A nanobody against small ribosomal subunit protein bS6

The target is bS6 from Candidatus Collierbacteria: METQYELIALFPTKMNDIMAEKTLADLSKASKFKVVEVDKWGIKQLAYPIKKETKAYYLRLVIEGGDTKTLANSLKLDESLLRHLLVKSDAKVPAKKAVKVGKETK

The starting nanobody is: QVQLQESGGGLVQAGGSLRLSCAAAGRTSSIVSTGWFRQAPGKEREFVGTMILQVELTYYADSVKGRFIISRDNAKNTVYLQMNSLKPEDTAVYYCAASGRIRRDSDDFDYWGQGTQVTVSS

Here is the predicted structure of the unmutated complex.
């Protein structure tokens, strides 16, 4: 059983959801993570501006099995993200989308 | 371990405002989500709002959306609930809660405060 992580990333609203999802999935896979679930949380107002943006596109992934140090560094260096959070997930997370995400990201 | 202490409750007239504070102590760096809940006499505890701290993503119950605002002060390990346009039906004991996991509108939180009373008079 692989350790699962949740990755939340904030993108500029000019980046469409398909490109944001691909960017985040590619960074995760490059760090040897398997993408288990993708949640498109949509455009939300920021509490304060980040890089002159007042809104952001929020995307959440559930990922597993990879190298968290490598991913954290890649996220920190990626100029397309406004902000990110990588945190260990509950082991019992219902995988209602897990099979779908695994098939979609092969 | 994390300890939470709410403060700022009290009596306020309808239409008024209050700001509640949730001060965290202990292993505060492990907190990912902070939530606010409330319980009126004779009712079940209900979700008010949650913040995922590092990304400052917030979620609110429909009954408070647009009136309540969650914010935080990183330097003080404190999360706030700004309650505006208060109504008598907002009268309740308000609890803050914290989790080391991402939470939205779930009450699956690891740590809870003792509560602070908010009373809104008509």
């Amino acid at each position: 059983m692989e350790t699962q992580y949740e990755l939340i990333a904030l993108f500029p609203t000019k980046m469409n959801d398909i490109m944001a999802e691909k960017t985040l999935a590619d960074l995760s896979k490059a760090s040897k993570f398997k993408v288990v679930e993708v949640d498109k949380w949509g455009i939300k107002q920021l509490a304060y501006p980040i890089k002159k943006e007042t809104k952001a596109y929020y995307l959440r992934l559930v990922i597993e099995g990879g190298d968290t140090k490598t991913l954290a560094n890649s996220l920190k260096l990626d100029e397309s993200l406004l902000r990110h959070l990588l945190v260990k997930s509950d082991a019992k997370v219902p995988a209602k989308k897990a099979v779908k995400v695994g098939k979609e990201t092969k | 371990q994390v300890q939470l202490q709410e403060s700022g409750g009290g009596l306020v007239q309808a239409g008024g405002s209050l700001r509640l504070s949730c001060a965290a102590a202990g292993r505060t760096s492990s907190i990912v989500s902070t939530g606010w809940f409330r319980q009126a006499p004779g009712k079940e505890r209900e979700f008010v709002g949650t913040m995922i701290l590092q990304v400052e993503l917030t979620y609110y119950a429909d009954s408070v959306k647009g009136r309540f605002i969650i914010s935080r002060d990183n330097a003080k390990n404190t999360v706030y609930l700004q309650m505006n346009s208060l109504k008598p039906e907002d009268t309740a004991v308000y609890y803050c809660a914290a989790s080391g996991r991402i939470r939205r509108d779930s009450d699956d939180f690891d740590y809870w405060g003792q509560g602070t009373q908010v009373t809104v008079s008509s």

The site spans several strands and neighbouring loops of the target. The strands present Ile8, Leu10, Trp41, Tyr58, Leu85 and Val87, a largely nonpolar group, along with charged residues such as Glu6, Lys44 and Lys88. A loop supplies Leu46, Ala47 and Tyr48. The nanobody approaches mainly through its CDR2 and CDR3 loops, and its residues are numbered sequentially, not by an antibody scheme. All structures and binding outcomes here come from computation, and none has been measured.

The first trial makes T58F in CDR2, where the threonine has no lasting contact with the target. Predicted binding is improved, and the variant becomes the current lead. The nanobody shifts, its Phe58 rests against target Ala47, and its Val55 gains contact with target Leu85. The ring probably reaches a surface that threonine is too short to cover.

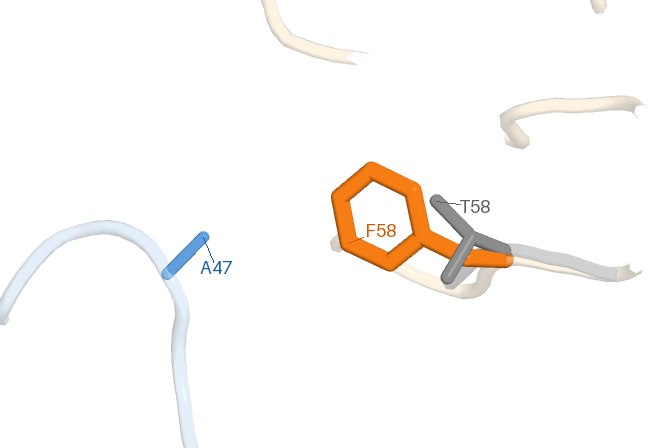
T58F beside target Ala47, with the old binder overlaid on the new pose, the old side chain in gray, the new in orange and the target in blue. Each close-up shows one of several predicted models, with close polar atoms joined by dashes; the text follows the consensus of the predictions, so the two can differ.

Trial 2 makes D108E in CDR3, where the aspartate lies near the like charge of target Asp90. Predicted binding is essentially unchanged, and the mutation is not kept. Although the pose moves, the glutamate remains near Asp90, so any repulsion presumably persists.

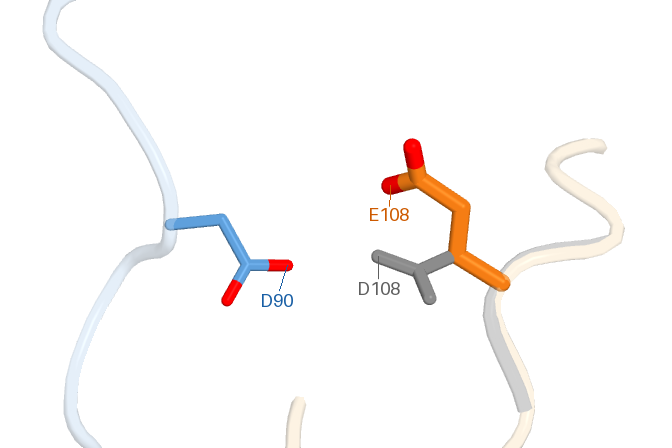
D108E near target Asp90, with the old binder overlaid on the new pose.

In trial 3, Y59W replaces a CDR2 tyrosine that only grazes target Trp41. The variant scores about level with the current lead, which stays. In the shifted pose the tryptophan finds no consistent partner, and binder Phe58 leaves target Ala47. The larger ring appears to add nothing useful.

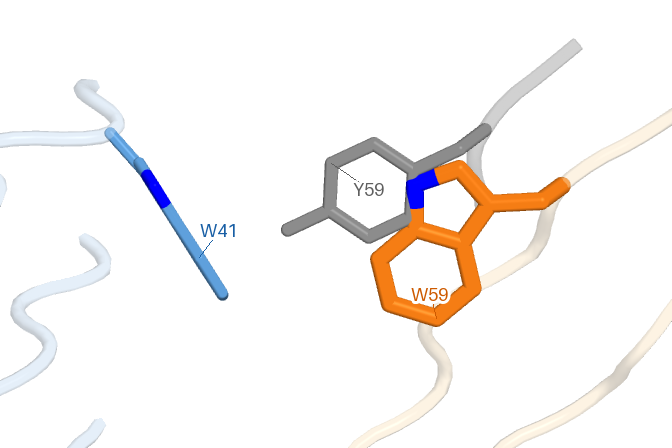
Y59W with target Trp41.

Trial 4, R101G, removes a CDR3 side chain that lies against target Lys88, despite their like charges, and forms a salt bridge with target Asp90. Predicted binding is reduced. The variant cannot be placed reliably on the target, so the cause is uncertain, but lost contacts and a more flexible backbone are both plausible.

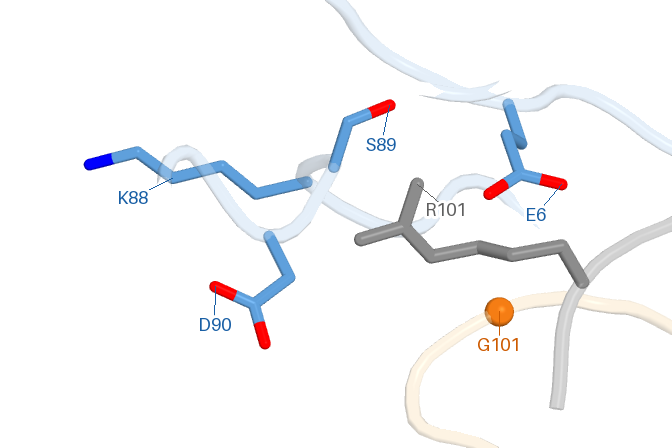
R101G with target Glu6, Lys88, Ser89 and Asp90.

Trial 5 makes R103Q at another CDR3 arginine that pairs with target Asp90. It ranks worse than the current lead, and no dependable binding geometry emerges. Glutamine can form hydrogen bonds but is neutral, which suggests that the positive charge matters.

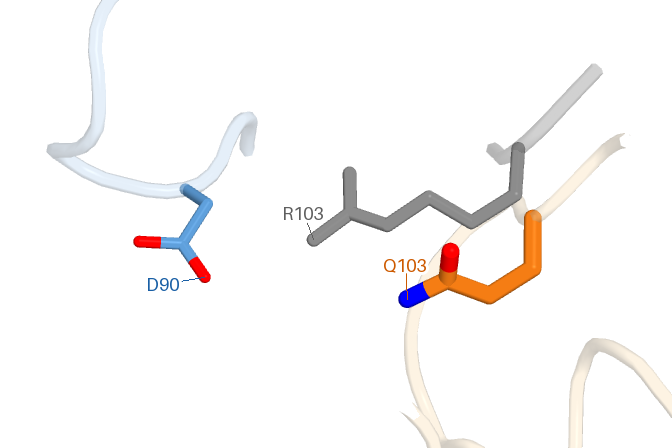
R103Q with target Asp90.

In trial 6, I102Y alters the residue between those arginines, an isoleucine packed against target Glu6, Ile8, Leu85 and Val87. The variant scores far below the current lead. Its placement is too uncertain to assign contacts, but a bulky ring with a polar tip may fit poorly on this mostly aliphatic patch.

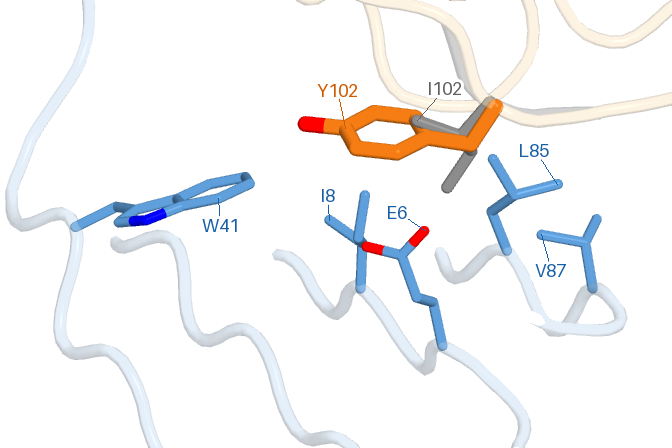
I102Y overlaid on the earlier pose, with target Glu6, Ile8, Trp41, Leu85 and Val87.

Trial 7, R103N, returns to the binder arginine that bridges to target Asp90. The mutation is expected to reduce affinity, and the complex is poorly defined. Like glutamine, asparagine offers a neutral amide, which seems unable to stand in for a long cationic side chain.

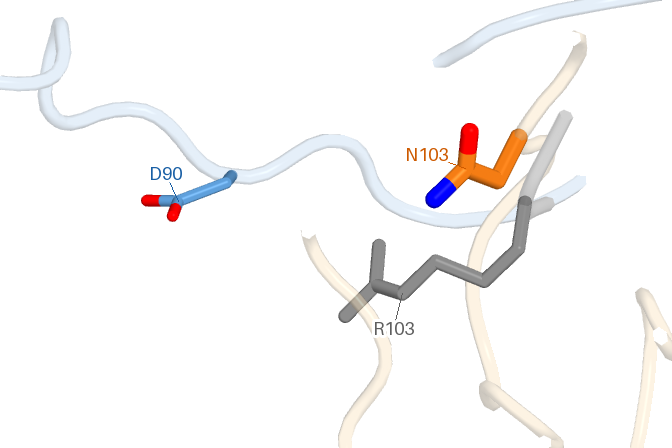
R103N with target Asp90.

Trial 8 makes R103G at the same salt-bridging position. Predicted binding is greatly reduced, again without a trustworthy pose. All three replacements lose the charge, and glycine may fare worst because it also removes the side chain and loosens the loop.

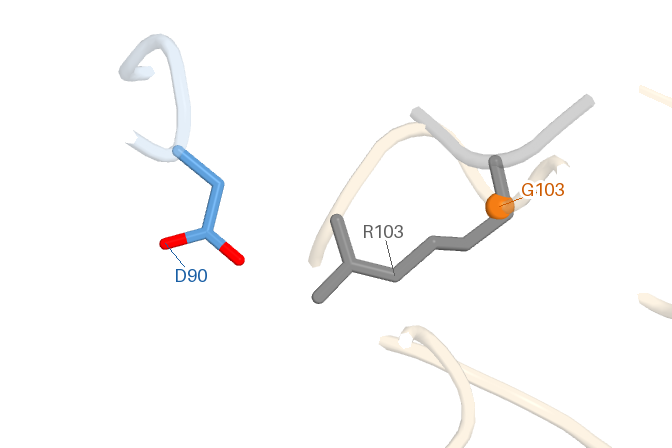
R103G overlaid on the earlier pose, with target Asp90.

Trial 9 makes E56A in CDR2. The glutamate hydrogen-bonds to the backbone of target Ala47 and Tyr48 and leans on Tyr48. The variant ranks better and becomes the current lead, now carrying T58F+E56A. In a shifted pose, binder Ala56 nestles against target Leu46 and Tyr48, and its backbone bonds to the backbone of target Ala47 and to target Tyr58. Binder Leu53 adds a backbone hydrogen bond to target Tyr48, while binder Ile52 and Val55 gain packing with target Trp41 and Tyr58, respectively.

Elsewhere, binder Leu57 leaves target Lys44, and target Asp90 loses both its salt bridge to binder Arg103 and its proximity to binder Asp108. A small neutral residue probably lets CDR2 lie close enough to pair main chains, without the cost of stripping water from a carboxylate.

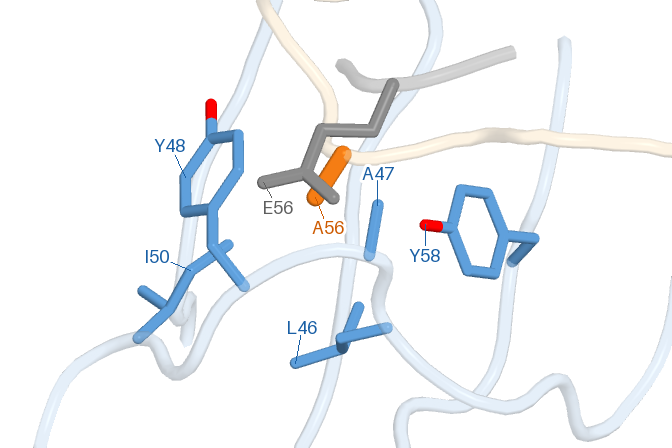
E56A with target Leu46, Ala47, Tyr48, Ile50 and Tyr58.

In trial 10, I52S replaces the CDR2 isoleucine that sits against target Trp41. Predicted binding falls sharply. Serine makes no persistent contact, and the nanobody moves. Binder Val55 and Ala56 lose their packing and hydrogen bond, respectively, with target Tyr58, and binder Ile102 leaves target Leu85. Nonpolar bulk against the tryptophan thus seems to help seat both loops.

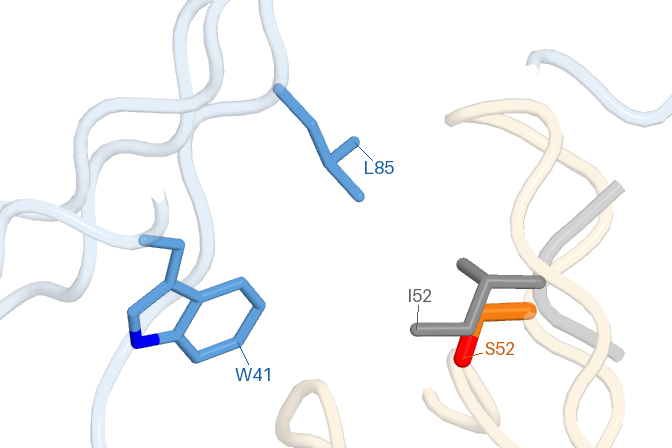
I52S with target Trp41 and Leu85.

Trial 11, F58Y, adds a hydroxyl to the binder ring resting on target Ala47. Predicted binding is about the same, so phenylalanine stays. The tyrosine keeps that contact, and binder Leu57 regains target Lys44. The shared ring is probably what counts.

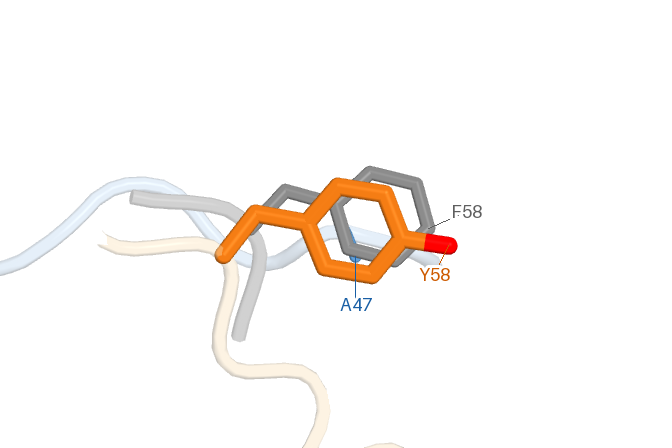
F58Y with target Ala47.

Trial 12 makes A56D at the alanine that touches target Leu46 and Tyr48 and bonds through its backbone to target Ala47 and Tyr58. The variant ranks far worse. Aspartate lies against Ala47 and Tyr48, but the pose shifts and both hydrogen bonds disappear, as do the contacts that binder Ile52, Leu53 and Val55 gained with E56A. New packing by binder Val32, Leu57 and Arg72 does not compensate. A carboxylate so near the main chain probably hinders close approach to the target loop.

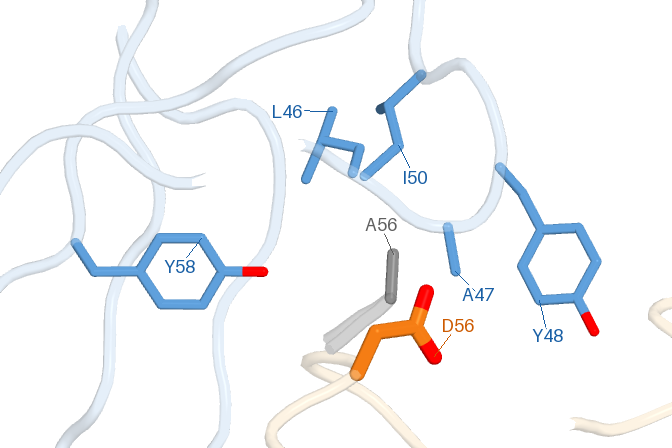
A56D with target Leu46, Ala47, Tyr48, Ile50 and Tyr58.

In trial 13, I102L changes a CDR3 residue that now touches target Glu6, Ile8, Trp41, Leu85 and Val87, with a backbone hydrogen bond to Glu6. The mutation is expected to enhance affinity, and the current lead becomes T58F+E56A+I102L. As the pose adjusts, leucine keeps the hydrogen bond and the packing with Glu6, Ile8 and Val87, and trades Trp41 and Leu85 for target Arg60. Binder Val55 loses target Ile8. The contacts alone do not explain the gain, though moving the branch point may improve the fit while avoiding the bulk of tyrosine.

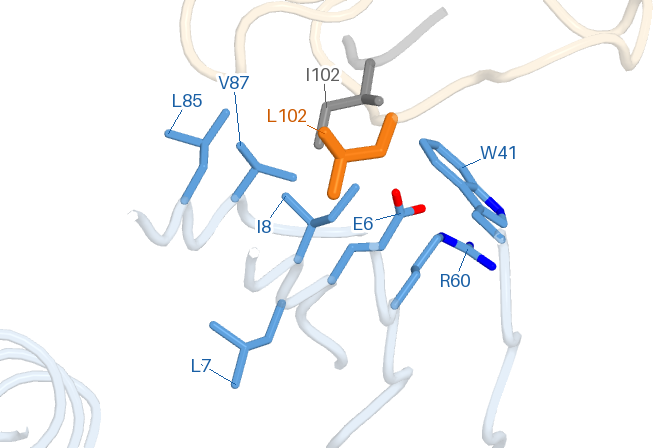
I102L with target Glu6, Leu7, Ile8, Trp41, Arg60, Leu85 and Val87.

Trial 14 makes S33E in CDR1, at a serine with no regular partner on the target. It scores below the current lead. Glutamate finds no partner either, but the pose changes. Binder Met51 and Gln54 gain contacts with the target loop around Tyr48, while binder Ile52 and Val55 lose their packing with target Trp41 and Tyr58, and binder Leu102 loses its hydrogen bond to target Glu6. The larger, charged residue may act indirectly by disturbing neighbouring loops.

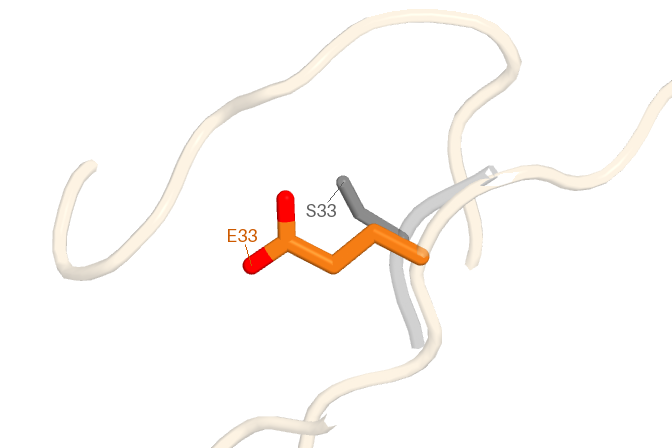
S33E with the old binder overlaid on the new pose and no target residue near enough to draw.

Trial 15, D105P, replaces a CDR3 aspartate that has no sustained contact with the target. Predicted binding is reduced. Proline is likewise unengaged, but in the altered pose binder Arg103 loses the salt bridge it now makes with target Glu6, and also moves away from the like charge of target Arg60. Proline's restricted backbone may reshape the loop that presents this arginine.

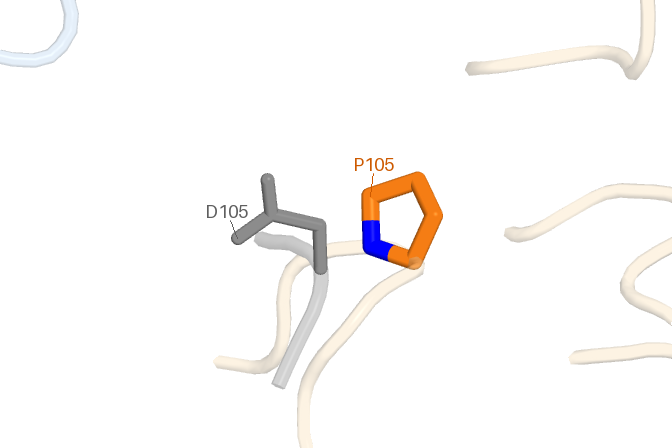
D105P, with no target residue near enough to draw.

Trial 16 applies A56D to the current lead, which now contains Leu102. The alanine still packs with target Leu46 and Tyr48 and bonds to target Ala47 and Tyr58. Once more the variant scores far lower. This time aspartate touches Ala47, hydrogen-bonds to its backbone and keeps the bond to Tyr58, and binder Val55 regains target Ile8. However, the main-chain pairing, the packing with Leu46 and Tyr48, and the bond from binder Leu53 are lost. Together with the starting glutamate, this suggests that an acid suits the position poorly even when it finds hydrogen bonds.

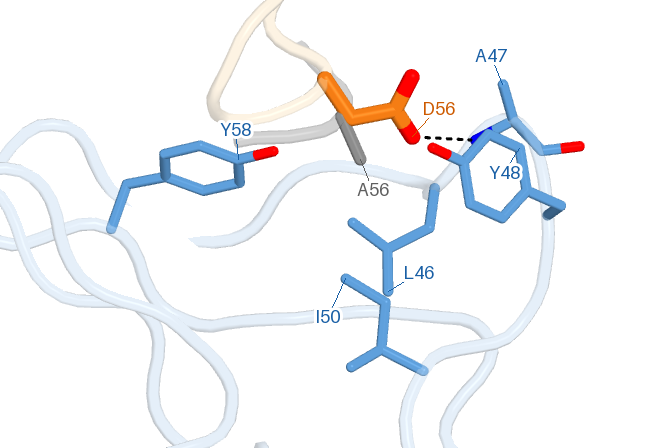
A56D in trial 16, with target Leu46, Ala47, Tyr48, Ile50 and Tyr58.

Trial 17 makes Q54I in CDR2, where glutamine rests on target Leu85 and has a backbone hydrogen bond to target Arg83. The variant ranks worse. Isoleucine keeps both interactions and adds a backbone hydrogen bond to target Tyr48, so the contacts leave this result unexplained.

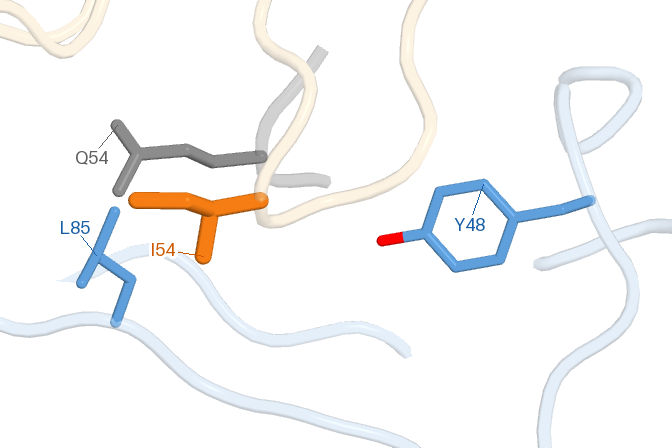
Q54I with target Tyr48 and Leu85.

The best design overall carries T58F+E56A+I102L and ranks far better than the start, with an interface predicted at moderate confidence. Its sequence is: QVQLQESGGGLVQAGGSLRLSCAAAGRTSSIVSTGWFRQAPGKEREFVGTMILQVALFYYADSVKGRFIISRDNAKNTVYLQMNSLKPEDTAVYYCAASGRLRRDSDDFDYWGQGTQVTVSS

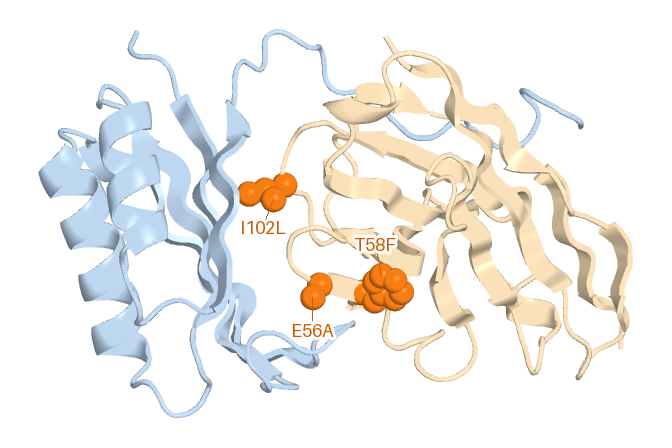
The whole final complex, with the target in pale blue, the binder in pale orange and the side chains changed by T58F+E56A+I102L as orange spheres.

The predictions favor a binder that lays a largely nonpolar CDR2 closely against this target. Binder position 56 does best small and neutral, with its backbone paired to target Ala47, and position 58 does well with an aromatic ring, either phenylalanine or tyrosine. Binder Ile52 supplies nonpolar bulk against target Trp41, while binder Val55 and Leu57, neither of them varied, extend the packing around target Tyr58. Glutamine is preferred to isoleucine at binder position 54.

In CDR3, the predictions favor an aliphatic residue at 102, leucine over isoleucine, against target Ile8 and Val87. They also favor keeping arginines at 101 and 103, which both end up beside target Glu6. The binder changes to avoid are an acid at 56, serine at 52, tyrosine at 102 and the loss of either arginine, along with glutamate at 33 and proline at 105, which lower predicted binding without themselves engaging the target.